# Designing a nanobody against 2-C-methyl-D-erythritol 2,4-cyclodiphosphate synthase

The target is bacterial 2-C-methyl-D-erythritol 2,4-cyclodiphosphate synthase.

Target sequence: MYAGIGYDVHRFVENRKLILGGVCFDHPLGLSGHSDADVILHAVGDAILGAASLGDIGELFPDTDDKWKGISSRILLDKIIELVNEKGLFVNNVDIIYIAQEPKISKKKKEMEQRISEILKVDIERVNVKATTTEGLGSIGRSEGAAAQAIATLTHK

Starting nanobody, numbered sequentially: QVQLQESGGGLVQAGDSLRLSCTTSGSTVIIVTMGWFRQAPGEEREFGASITIFGSTIYADSVKGRFTISRDNAKNTVYLQMNSLKAEDTAVYYCAAHTKGLSRYIEDYQYWGQGTQVTVSS

Backbone model:
Amino acid sequence: MYAGIGYDVHRFVENRKLILGGVCFDHPLGLSGHSDADVILHAVGDAILGAASLGDIGELFPDTDDKWKGISSRILLDKIIELVNEKGLFVNNVDIIYIAQEPKISKKKKEMEQRISEILKVDIERVNVKATTTEGLGSIGRSEGAAAQAIATLTHK
Amino acid sequence: QVQLQESGGGLVQAGDSLRLSCTTSGSTVIIVTMGWFRQAPGEEREFGASITIFGSTIYADSVKGRFTISRDNAKNTVYLQMNSLKAEDTAVYYCAAHTKGLSRYIEDYQYWGQGTQVTVSS
């Protein structure tokens, strides 16, 4: 069994949709980025790449390459799964923490877990999404951005 | 063992174009990134360009706009299209590969070809 970790952070900005775990949220601010800035899917992608020893998402899909401009993070994660499966590795489980003051995600956790499990091709029980604030501390506590942390485990089939 | 074989080098005049190819064989690992480095006489081997299995690219400033790297995953081949060649492009061009994402650093590349000579006359 192989394990990897991922961490990602994006700044809140006006005039962008907020997409977390593949689910669109009704929120006045979205996250800044070259892609759709889904901080959860990025952290999951990095965790999976780390577990497979394939580097990180920024090395595979750099912000400096216009090929990825505006792309859905779901598509990036699909490509990561394809590459990992070519290496003979398969996602076993992921555990995710969304770190932000807002929005509250509790009403959409199951929808997020469903979308992530479909992308990862695992049973929904293998995906867990949870959240915490930073108690008003630091830049995330001031609502300047949101972060996600993920752990993924991979197995041979 | 992964093996890399360059082809397409030769003698050309300044302003001409040349296309290099590099084919991988014997691979038991997934080659995520392939690249081209070059070494002029008496100089260090320097980064030219690299490309991932997904088509992401980076270029050295000295070749950006004139060289284009591309990749055919089905043929296990990377190409370097070199346009508007200059005398200072004269070098041995080495194909390189490794198992992680984009890098311009020579020490990240695990597998190397024998090199192909490109000579640009004025």

All structures and effects on binding here are computed predictions, plausible but not measured.

## The CDR loops and the surface around target Leu60

What do Ile30→Trp and Val32→Asp in the binder's CDR1 do together with Gly55→Tyr in CDR2?

Result: The candidate is predicted to be strongly deleterious and cannot be placed reliably on the target. In the parent, Ile30 rests against target Glu86, Val32 grazes target Leu54, Leu60 and Leu83, and Gly55 skims target Asp65 and Lys67. A charge among leucines may be costly, but no substitution is isolated.

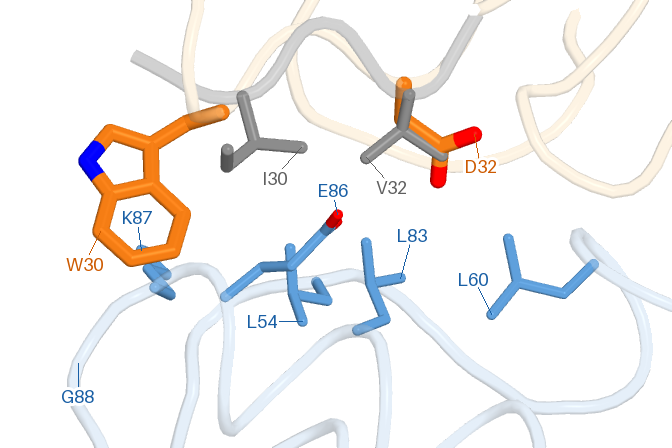
Ile30→Trp and Val32→Asp, overlaid on the parent's pose near target Leu54, Leu60, Leu83 and Glu86, with old side chains gray, new ones orange and target residues blue. In every panel, a dashed line is a polar contact in that particular model; the description keeps to bonds found in a majority of the models.

How does Ile30→Ala fare with Ser56→Leu in CDR2?

Result: The pair is predicted to be strongly deleterious, leaving no dependable pose. The parent's Ser56 sits against target Pro62 and hydrogen-bonds to target Trp68 and the Leu60 backbone. Leucine lacks serine's hydroxyl, while alanine offers target Glu86 less surface; either could matter.

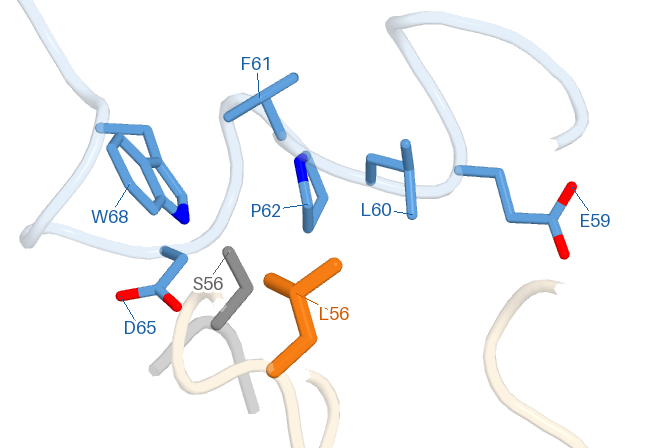
Ser56→Leu beside target Leu60, Pro62 and Trp68.

What follows from Ile106→Val in CDR3?

Result: This substitution is predicted to be beneficial, and the candidate becomes the parent. Valine is one carbon smaller, but neither residue steadily touches the target, so contacts do not explain the gain.

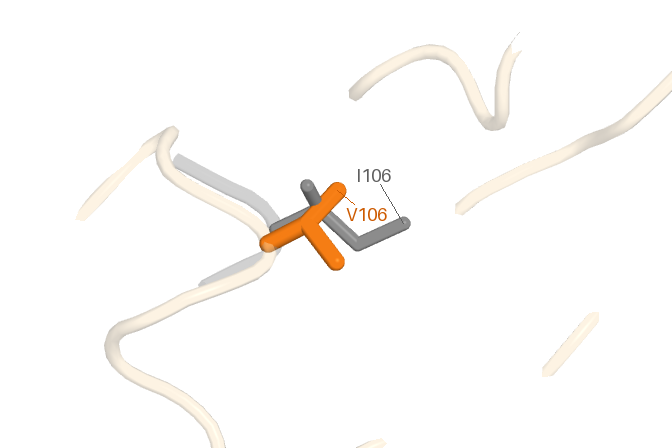
Ile106→Val, with no target residue close enough to draw.

What does Gly101→Lys in CDR3 do?

Result: It is predicted to be strongly deleterious, and the binder's placement becomes uncertain. Gly101 lightly touches target Leu54, Glu59 and Leu60. Although lysine could in principle pair with the glutamate, the loop probably runs too close to accommodate a long side chain.

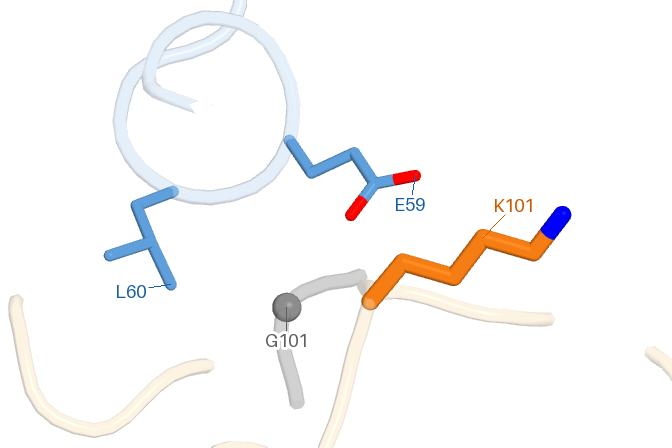
Gly101→Lys beside target Glu59 and Leu60.

How do Ile30→Arg, Ser56→Val and Leu102→His, one in each CDR, act together?

Result: The combination is predicted to be strongly deleterious. Arg30 loses the packing against target Glu86 and only brushes Lys87. Val56 lies against target Phe61, Pro62, Asp65 and Trp68 without serine's hydrogen bonds. His102 keeps leucine's backbone bond to target Glu59 and its contact with Pro62. Binder Ile58 also reaches Pro62, but binder Phe54 loses target Trp68. The losses around Trp68 may outweigh the added packing.

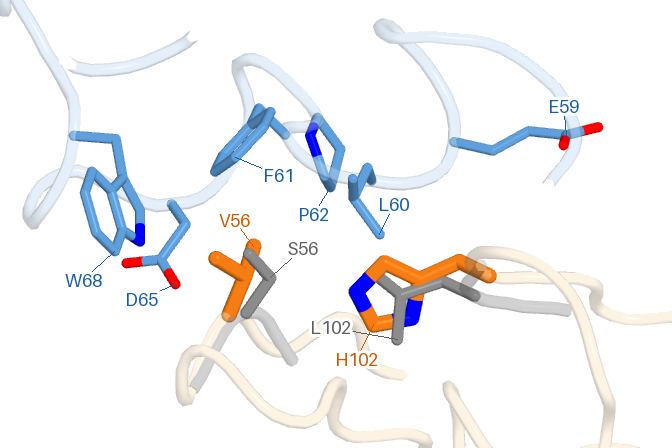
Ser56→Val and Leu102→His near target Glu59, Pro62, Asp65 and Trp68.

What is the effect of Val32→Ile?

Result: The substitution is predicted to be strongly deleterious, with no reliable pose. Valine only grazes target Leu54, Leu60 and Leu83, which might suggest room to grow. Since isoleucine is also hydrophobic, the likelier problem is crowding or an altered CDR1 shape.

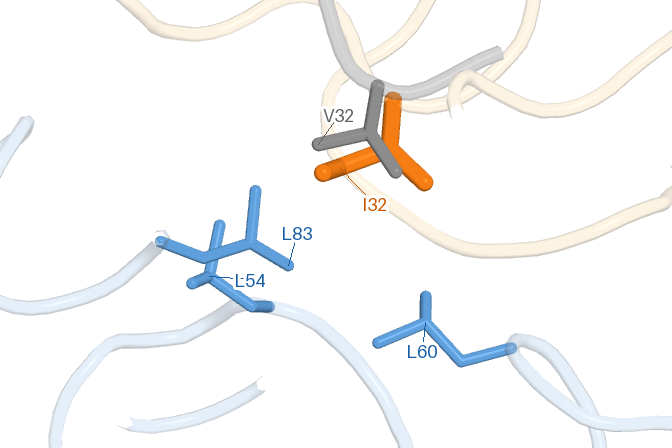
Val32→Ile beside target Leu54, Leu60 and Leu83.

What happens when Ile30→Leu accompanies Thr52→Asn in CDR2?

Result: The pair is predicted to be beneficial, and both are carried forward. Leu30 keeps target Glu86 and adds nonpolar contact with helical Leu83. Where Thr52 merely brushes target Glu59 and Leu60, Asn52, with its longer amide side chain, hydrogen-bonds to their backbone. Either substitution could be responsible.

Nearby, binder Ile53 meets target Leu83, the Phe54 backbone bonds to target Lys67, and Ser56 trades its bond to target Leu60 for one to Asp65. Binder Thr57 loses its backbone bond to that aspartate.

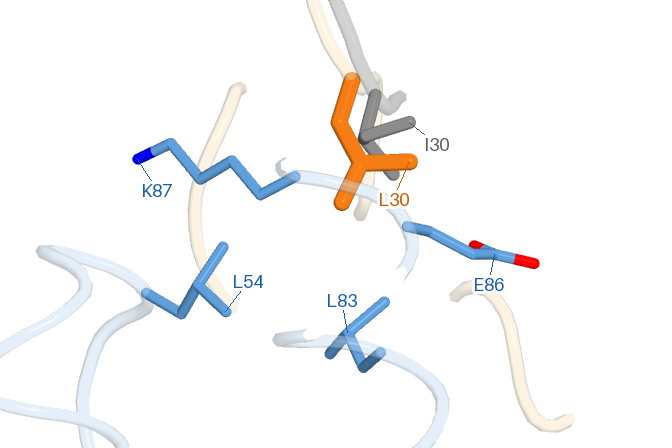
Ile30→Leu beside target Leu54, Leu83, Glu86 and Lys87.

## CDR2, CDR3 and the rim near target Lys67

How does His98→Tyr in CDR3 compare with the parent?

Result: It is predicted to be neutral and is not kept. Neither ring makes lasting contact with the target, consistent with a position outside the interface.

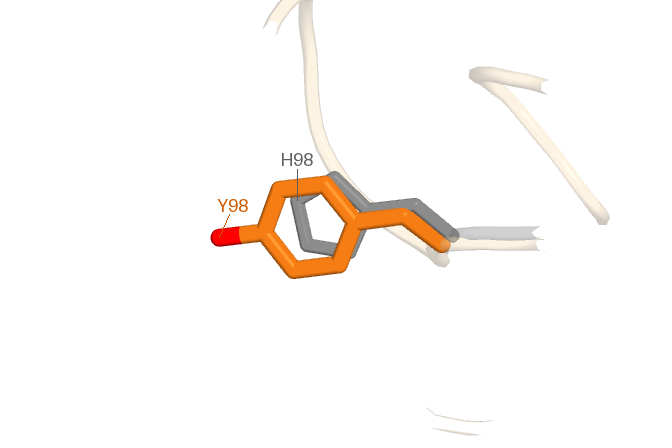
His98→Tyr, with no target residue near enough to show.

What does Gly55→Gln do in the binder's CDR2?

Result: This candidate is also predicted to be neutral, so the parent stays. Glutamine, like glycine, only skims target Asp65 and Lys67, suggesting room for a polar side chain but little for it to grip.

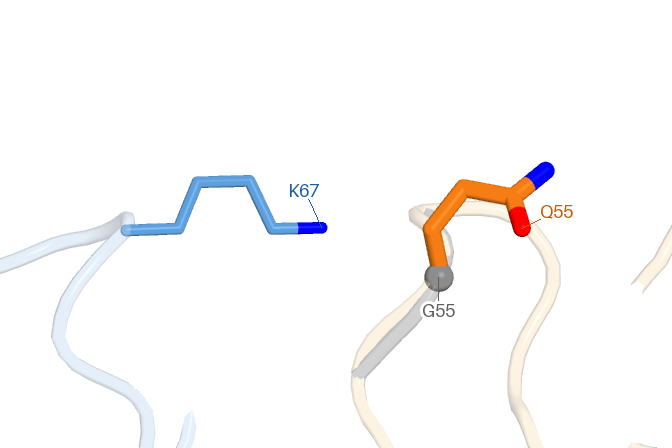
Binder Gly55→Gln beside target Lys67.

What if Gly55→Gln comes with Thr28→Ile in CDR1 and Glu107→Ser in CDR3?

Result: Together they are predicted to be neutral, and none is retained. Gln55 now makes a backbone hydrogen bond to target Lys67, while binder positions 28 and 107 still lack steady contacts. An added hydrogen bond need not improve a design.

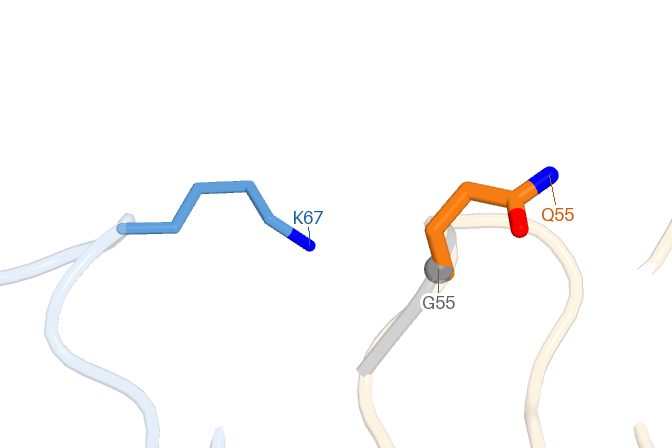
Binder Gly55→Gln in this combination, near target Lys67.

What comes of combining Leu30→Asp, Ser56→Gly and Leu102→Thr?

Result: The set is predicted to be strongly deleterious. Asp30 exchanges packing against target Leu83 and Glu86 for a salt bridge to Lys87. Gly56 loses the hydrogen bonds to target Asp65 and Trp68. Thr102 adds a bond to the backbone of target Glu59 but gives up Pro62.

Binder Val29 and Thr57 gain backbone bonds to target Lys87 and Asp65, respectively, and Asn52 settles against target Leu60. These mostly polar gains apparently cannot replace the leucines' packing and the serine's bonds.

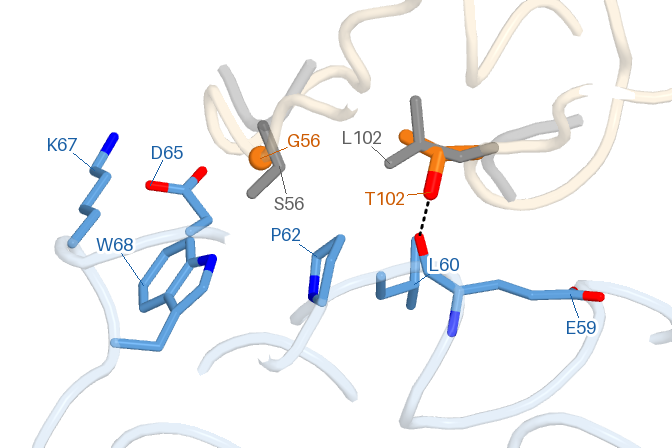
Ser56→Gly and Leu102→Thr near target Glu59, Pro62, Asp65 and Trp68.

How does Gly55→Gln fare alongside Thr57→Ala in CDR2 and Tyr105→Arg in CDR3?

Result: This candidate is predicted to be beneficial and becomes the parent. Gln55 still only skims target Asp65 and Lys67, and positions 57 and 105 have no steady contact before or after. Binder Leu102 gains packing against target Glu59, so the effect may be indirect, but the contacts single out no substitution.

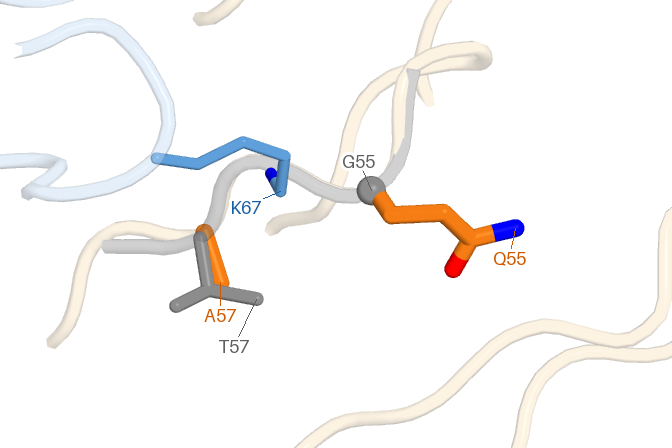
Binder Gly55→Gln and Thr57→Ala near target Lys67.

## The target's helices and adjoining loops

What does Leu30→Phe do?

Result: It is predicted to be neutral, and leucine stays. The ring keeps target Leu83 and Glu86 and also reaches target Leu54 and Lys87. This site seems to accept a larger hydrophobic group without rewarding it.

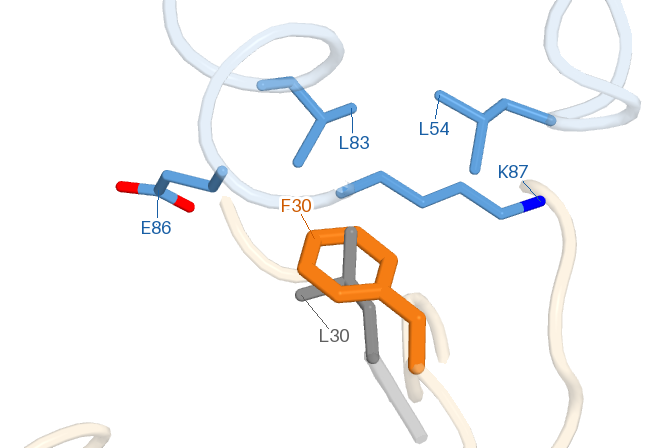
Leu30→Phe beside target Leu54, Leu83, Glu86 and Lys87.

What if Leu30→Phe is joined by Phe54→Ile in CDR2 and Leu102→Tyr?

Result: The combination is predicted to be strongly deleterious. Binder Phe54 spans target Leu60, Phe61, Trp68, Lys79 and Leu83; isoleucine loses the last two and the backbone bond to Lys67. Binder Ser56 shifts its packing from target Asp65 to Trp68, and Lys100 loses target Ser53. Phe30 is neutral alone and Tyr102 preserves leucine's contacts, so the missing ring at 54 is a plausible cause, though tyrosine may contribute.

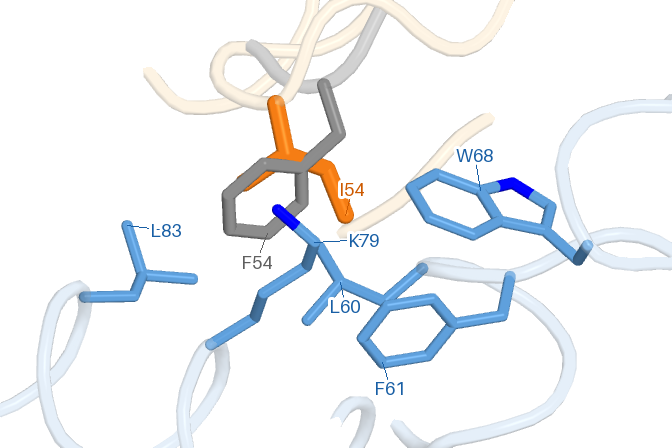
Phe54→Ile among target Leu60, Phe61, Trp68, Lys79 and Leu83.

How does Ser56→Tyr fare alone?

Result: It is predicted to be strongly deleterious. Tyrosine lies against target Phe61, Pro62, Asp65 and Trp68 but loses serine's hydrogen bonds. Binder Phe54 also loses its bond to target Lys67 and its packing against Trp68. The site appears to need a hydroxyl held close to the backbone.

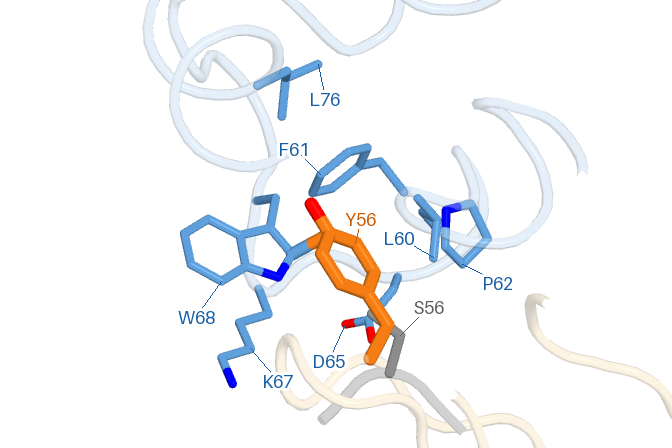
Ser56→Tyr beside target Phe61, Pro62, Asp65 and Trp68.

What happens when Leu30→Phe is paired with Lys100→Asp in CDR3?

Result: The pair is predicted to be strongly deleterious and yields no trustworthy pose. The parent's Lys100 lies along target loop residues Ser53, Leu54 and Gly55. Because Phe30 alone is neutral, aspartate is the likely cause: it lacks lysine's long packing surface, and nearby target Glu59 may repel it.

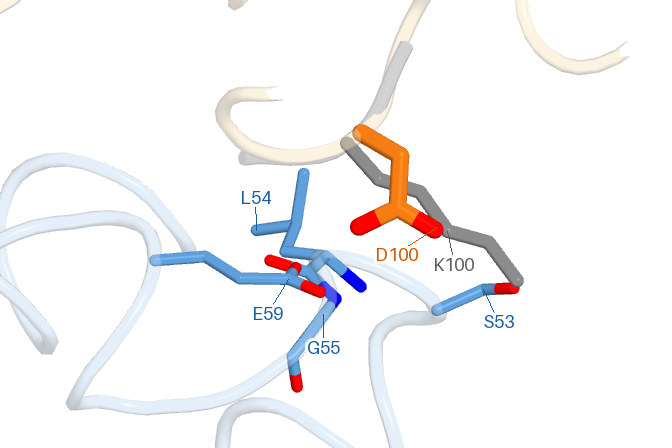
Lys100→Asp beside target Ser53, Leu54, Gly55 and Glu59.

## The whole interface

The best design carries Ile30→Leu, Thr52→Asn, Gly55→Gln, Thr57→Ala, Tyr105→Arg and Ile106→Val. Together these are predicted to be strongly beneficial relative to the start, and the interface is modelled with confidence.

Final sequence: QVQLQESGGGLVQAGDSLRLSCTTSGSTVLIVTMGWFRQAPGEEREFGASINIFQSAIYADSVKGRFTISRDNAKNTVYLQMNSLKAEDTAVYYCAAHTKGLSRRVEDYQYWGQGTQVTVSS

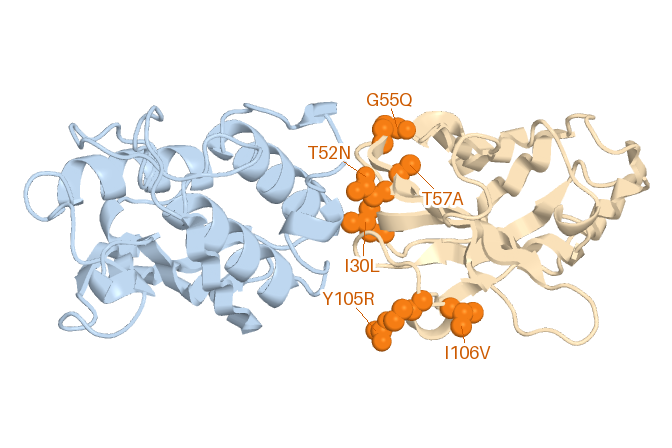
The final complex, with the target pale blue, the binder pale orange and side chains that differ from the start as orange spheres.

In CDR2, the predictions favor aromatic Phe54 against the target's hydrophobic patch around Phe61, Trp68 and Leu83, with nonpolar Ile53 alongside. Compact polar residues flank them: Asn52 bonds to the backbone of target Glu59 and Leu60, and Ser56 to target Asp65 and Trp68.

In CDR3, they favor long Lys100 along the target loop, tiny Gly101 bonding backbone to backbone with target Leu54, and Leu102 doing likewise with target Glu59 while covering Pro62. In CDR1, leucine or phenylalanine at 30 suits the target helix at Leu83 and Glu86.

The predictions argue against enlarging binder Val32 or Gly101, replacing Ser56, or putting an acid at 100. Charged residues at 30, loss of the ring at 54 and replacements for Leu102 also look risky, although that evidence comes only from combined substitutions.